Editing a nanobody against a bacterial antitoxin

The target is a bacterial antitoxin, or possibly one domain of it: MRWQDHIVATPDTLHGSPRFKGTRIPVSVVLDNLAAGLSPEELYADYPTLPKEAIPAALAYAAELARDRIVPIPAT

The starting binder is a nanobody (VHH): QVQLQESGGGLVQPGGSLRLSCAASGTTISKNNMGWYRQAPGKERELVASINSHDGTYYAESVEGRFTISRDNVKNTLYLQMNSLKPEDTAMYYCRDISTGSWGQGTQVTVSS

Here is the predicted structure of the unmutated complex.
């Protein structure tokens, strides 16, 4: 899974917070909801513009953070 | 026991404003993911806005720029400021503590000329 294809950060959107490309949905929102126990079905019902790859991308991004404290986030 | 009580709904003309309140007990909203949902007649309930424990916010595309979610941690109360209201915003609005799965009873918002 190449999370960099789905996650971007730009200074003019969400104050530079990581988000899914083409959306204003922060990666942290997806991770927080998963940690709270929401099913993928519930998550996509709440955030219908999430791409198919959102959950695997968010988890791969978080796993990278868990291994390495500095992770470059694409601007594009 | 988690209890969520919404208030502030009502009838308003297009272009008007309303502020919804959700008083919470049995939970600490500053530590949880909180959300406002709405359900219009004949439609499924949808997430309108959410706020997490670190003040990260999300808004549905249909309300972006018009609605603002916020909370008062001292009063343990969640708010939804709704500006530039449109007839399509007419719905029953529900407060939810997403972290616990608890729902409020809802408050009706009707936008009509």

The site combines the target's helical residues S28, V29, D32, N33, A36, E42 and D46 with its loop residues R24, I25, P26, L38 and Y47. Numbering runs sequentially along each chain and follows no antibody scheme. At the start, the binder's framework supplies Y37, hydrogen-bonded to target D46, L47, lying against target D46 and Y47, and E64, in a salt bridge with target R24. The binding loops CDR2 and CDR3 supply the other contacts.

All structures and outcomes here come from computer modelling, and none has been tested experimentally. Each round makes one edit to the binder and compares the result with the reference, the best design so far.

1. Y58 in CDR2 rests against target I25 and Y47. What does Y58S do? It is predicted to impair binding greatly, and the variant finds no reliable placement on the target. Serine keeps a hydroxyl but gives up the ring, which probably leaves these hydrophobic neighbours uncovered. The starting design remains the reference.

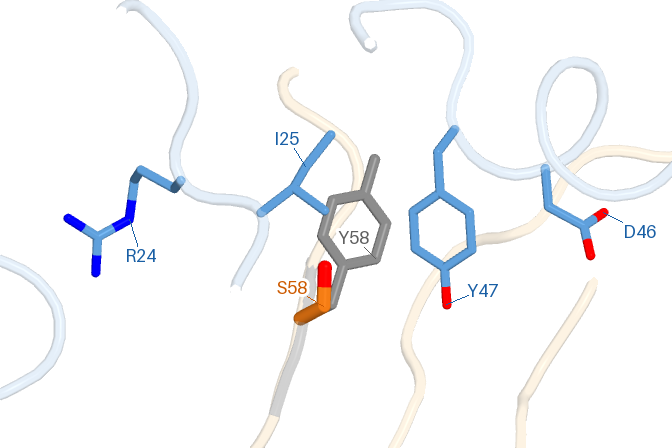
Y58S laid onto the reference pose near target R24, I25, D46 and Y47, with the old side chain gray, the new one orange and target residues blue. The close-ups each come from a single predicted structure, whose polar contacts are dashed; the text counts only contacts that most of the models share.

2. N52 in CDR2 hydrogen-bonds to target D32. How does N52S fare? The result is a large predicted gain. S52 keeps the hydrogen bond and also sits snugly against D32, while binder H54 now bonds to and presses against the same aspartate. A shorter hydrogen-bond donor seems to let the loop draw closer, so that its neighbour can reach the carboxylate too. N52S is carried forward.

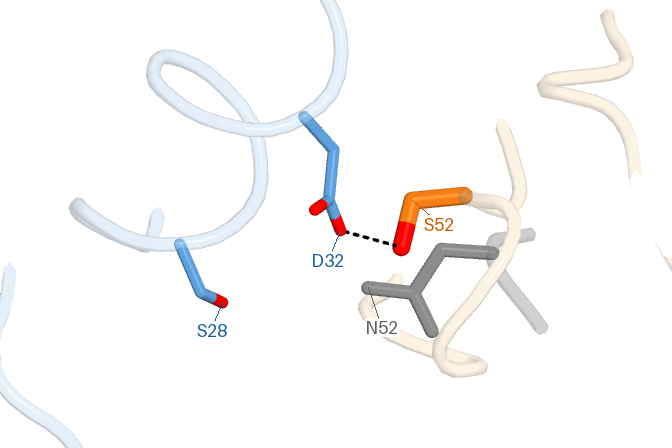
N52S beside target S28 and D32.

3. S99 in CDR3 only grazes target A36. What follows from S99N? It is predicted to improve binding. Asparagine makes the same faint contact, so the contacts do not explain the gain, which might come from a change in the loop's preferred shape. The reference now carries N52S and S99N.

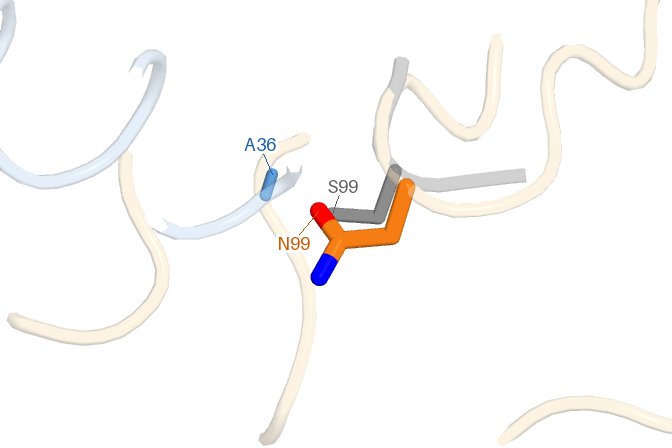
S99N near target A36.

4. T57 in CDR2 brushes target P26 and V29. What is the effect of T57Y? Predicted binding is about the same. Tyrosine skims those residues and target R24 without settling against any, which suggests that the side chain points mostly away from the interface. The reference keeps T57.

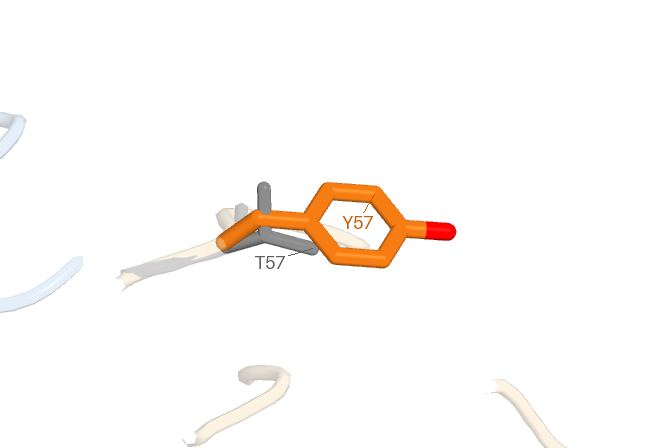
T57Y, with no target residue close enough to be drawn.

5. I98 in CDR3 makes a hydrophobic contact with target L38. What happens with I98G? The predicted effect is positive. Glycine has no lasting contact with the target, but over in CDR2, S52 now nestles against target V29 and the backbone of H54 hydrogen-bonds to target D32. Removing the isoleucine may let the nanobody seat itself more closely on that side, a trade apparently worth the lost contact. I98G joins N52S and S99N in the reference.

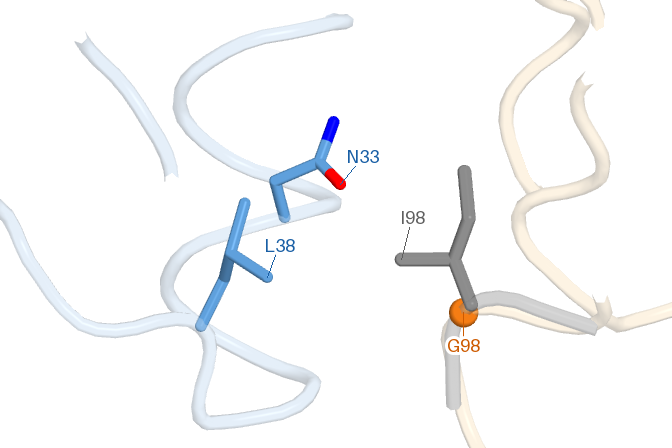
I98G near target N33 and L38.

6. S52 lies against target V29 and D32 and hydrogen-bonds to the latter. How does S52K compare? It brings a large predicted loss, with no convincing bound arrangement. Lysine could in principle pair with the aspartate, but it is probably far too long for the space that serine occupies. A complementary charge is of little use if the side chain cannot fit. S52 stays.

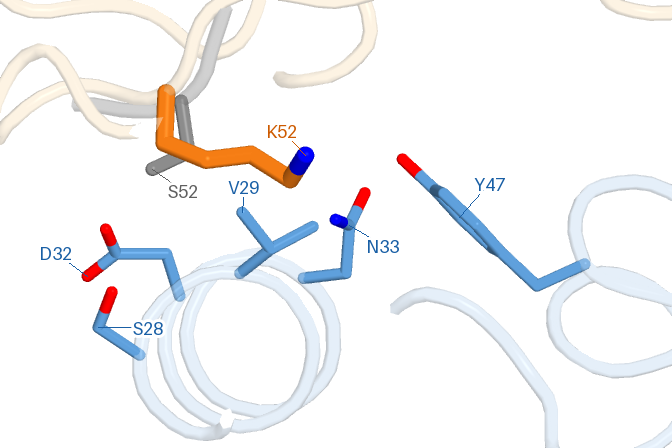
S52K laid onto the reference pose among target S28, V29, D32, N33 and Y47.

7. R96 in CDR3 has only marginal contact with target L38 and E42. What does R96Q change? The predicted effect is strongly negative, and the model can no longer place the binder with confidence. Such faint contacts do not account for this. The arginine's positive charge may attract the acidic E42 and D46 of the target from a distance, or its side chain may support the binder's own loop. The reference keeps R96.

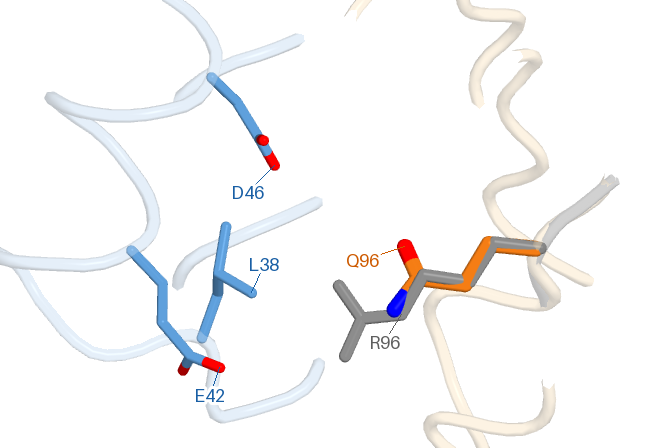
R96Q laid onto the reference pose near target L38, E42 and D46.

8. The binder's N33, in CDR1, hydrogen-bonds to the backbone of target D32 and lies against both that residue and the target's own N33. What comes of N33L? The edit is predicted to impair binding. Leucine rests on target N33 and A36, and binder N99 also closes on A36, but the bond to the D32 backbone is gone. So are the bond from binder S50 to target Y47, the contact of S52 with target V29 and the bond from the H54 backbone to target D32. Leucine is close to asparagine in size but lacks its amide, and losing that polar anchor probably lets the interface shift. The edit is dropped.

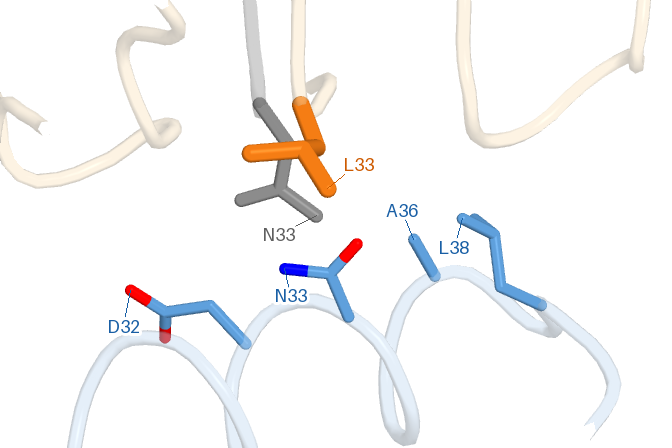
The binder's N33L beside target D32, N33, A36 and L38.

9. Y58 still covers target I25 and Y47. What is the result of Y58I? There is a large predicted loss, and no well-defined complex emerges. Isoleucine is hydrophobic, yet it fails as serine does in round 1. Together the two suggest that this patch needs the reach and flat face of an aromatic ring, though a role for the tyrosine hydroxyl cannot be excluded. Y58 is retained.

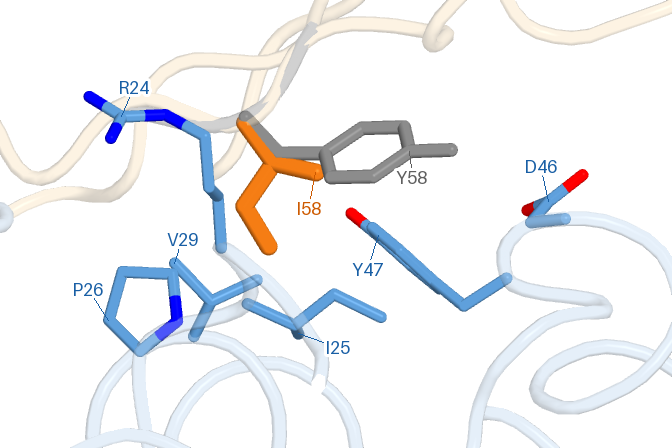
Y58I laid onto the reference pose, with target I25, P26, V29 and Y47 among the residues around it.

10. S50 in CDR2 hydrogen-bonds to target Y47. How does the design respond to S50W? It is predicted to impair binding severely, leaving the binder's position uncertain. Tryptophan removes the hydroxyl and puts a double ring close to the target's tyrosine, where there is probably no room for it. The reference is unchanged.

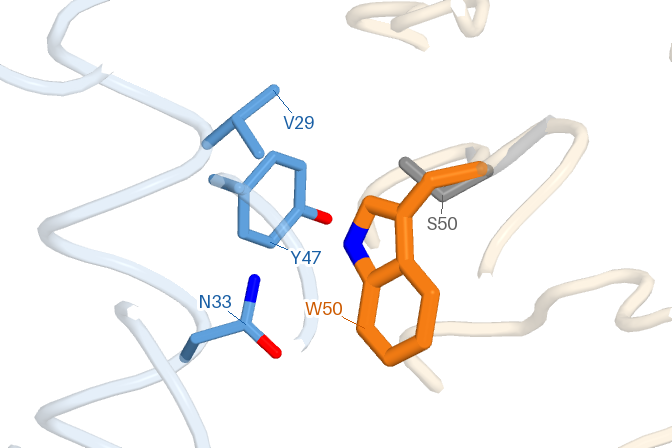
S50W laid onto the reference pose near target V29, N33 and Y47.

11. N99 makes only glancing contact with target A36. What does N99T do? The predicted effect is neutral, and threonine touches A36 just as lightly. Whatever favors asparagine over serine in round 3 is therefore unlikely to depend on the amide, and the contacts again offer no explanation. The reference keeps N99.

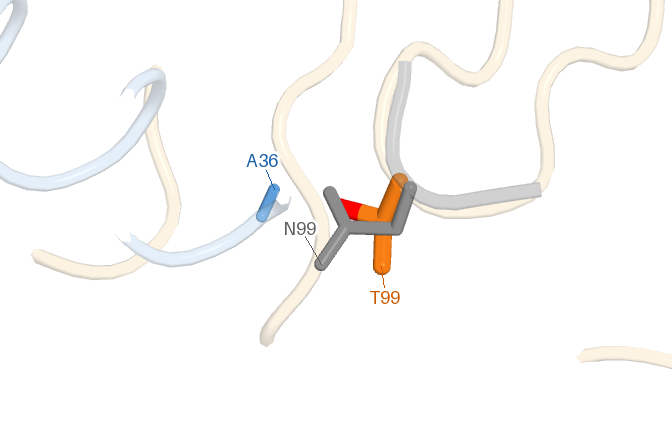
N99T near target A36.

12. In the current reference, T57 lightly touches target R24, P26 and V29. What follows from T57V? Predicted binding hardly changes. Valine has threonine's shape with a methyl in place of the hydroxyl, and it grazes the same residues along with target L14. The hydroxyl appears to contribute little. T57 stays.

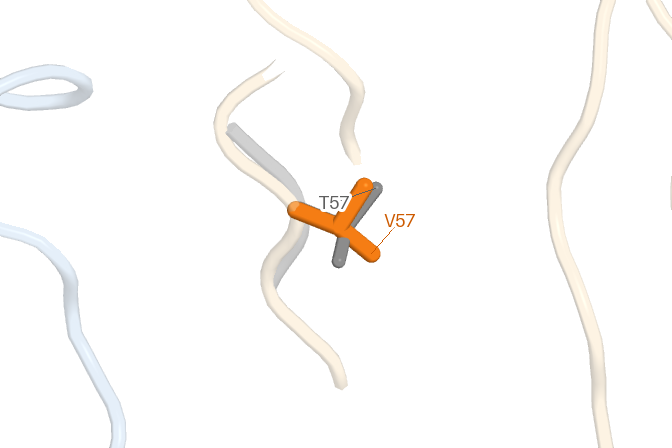
T57V, with no target residue near enough to appear.

13. T57 keeps its loose contact with target R24, P26 and V29. How does T57R fare? There is no appreciable predicted gain or loss. Arginine brushes the same residues, with no evident penalty for placing a positive charge near R24. Since aromatic, aliphatic and charged replacements all behave alike, this position is probably exposed enough to accommodate any of them. The reference stands.

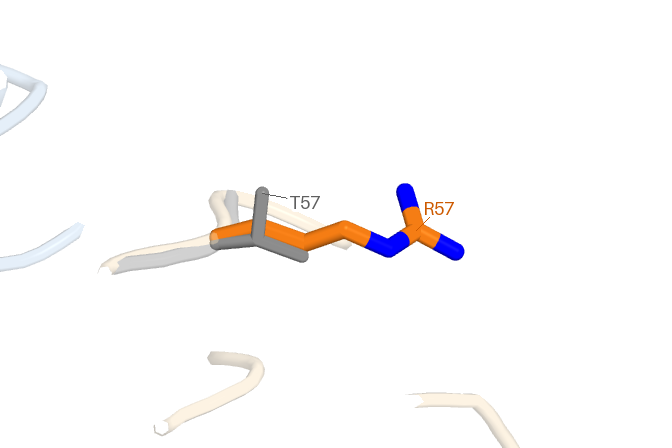
T57R, shown without target residues because none lies close enough.

14. G56 in CDR2 just reaches target S28 and V29. What happens with G56Y? The outcome is a large predicted loss. Tyrosine does form new contacts, hydrogen-bonding to target S17 and lying against S17 and P26. However, S52 loses both its bond to target D32 and its contact with target V29, and binder N33 no longer presses against D32. The ring may prop the loop away from the helix, or the loop may need a backbone shape that glycine adopts most easily. New contacts at the rim do not appear to repay the damage at the centre, and G56 is kept.

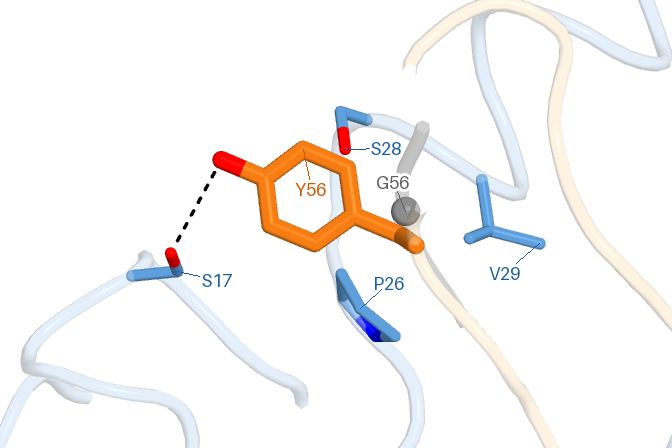
G56Y among target S17, P26, S28 and V29.

15. S52 hydrogen-bonds to target D32 and fits against it and V29. What is the effect of S52N, the starting residue, now that CDR3 has changed? It is predicted to impair binding greatly. Asparagine bonds to target S28 as well as D32 and still lies against D32, but the V29 contact disappears, and H54 loses its backbone bond and its close fit to D32. This mirrors round 2 and agrees with round 6: anything longer than serine seems to hold the loop off the target, even when it adds a hydrogen bond of its own. S52 remains.

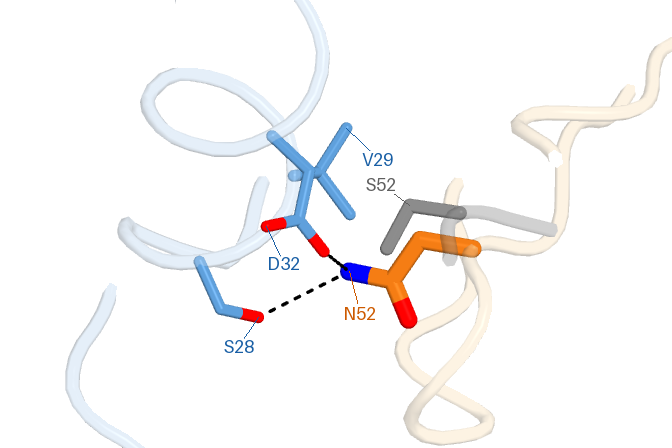
S52N beside target S28, V29 and D32.

16. S50 offers its hydroxyl to target Y47. What comes of S50G? The predicted effect is strongly negative, with no dependable binding pose. Crowding cannot be the cause with glycine, so this round and round 10 together point to a need for a small polar side chain. The hydrogen bond may not be the whole reason, since round 8 loses it with milder consequences; glycine may also leave a gap or loosen the strand. S50 is retained.

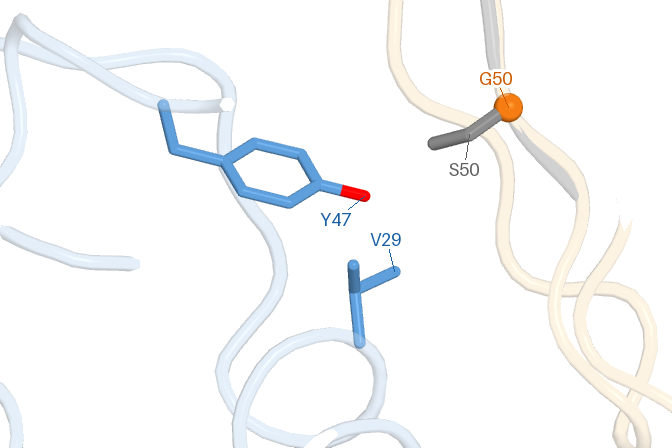
S50G laid onto the reference pose near target V29 and Y47.

The best design overall is the reference established in round 5, carrying N52S, I98G and S99N. It shows a large predicted gain over the start, and its interface is modelled with confidence.

Its sequence is: QVQLQESGGGLVQPGGSLRLSCAASGTTISKNNMGWYRQAPGKERELVASISSHDGTYYAESVEGRFTISRDNVKNTLYLQMNSLKPEDTAMYYCRDGNTGSWGQGTQVTVSS

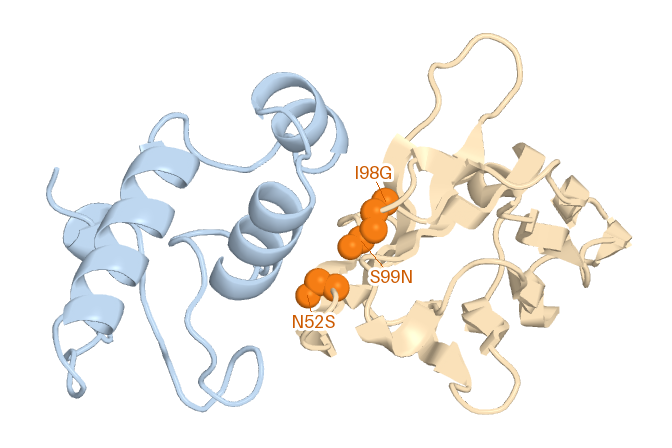
The whole final complex, with the target pale blue, the binder pale orange and the side chains changed by N52S, I98G and S99N as orange spheres.

For this target, the predictions favor a compact cluster of hydrogen-bond donors around its D32. In the final model, binder S52, S53 and H54 all bond to that residue, and binder N33 bonds to its backbone. Position 52 does best as serine, small enough to let the loop approach, and position 33 does better with an amide than with leucine.

Around target I25 and Y47, the predictions favor tyrosine at binder position 58 and a small hydroxyl side chain at 50. The framework completes the interface, with Y37 on target D46, L47 on target D46 and Y47, and E64 paired with target R24, although no edit tests these residues. In CDR3, the preferred residues are arginine at 96, glycine over isoleucine at 98, and asparagine or threonine at 99. Position 57 tolerates varied chemistry with no predicted benefit.

The predictions argue against bulk at 50, 52 or 56, against stripping the side chain from 50 or the ring from 58, and against replacing R96 with neutral glutamine. They also disfavor new peripheral contacts that come at the cost of the close fit around target D32.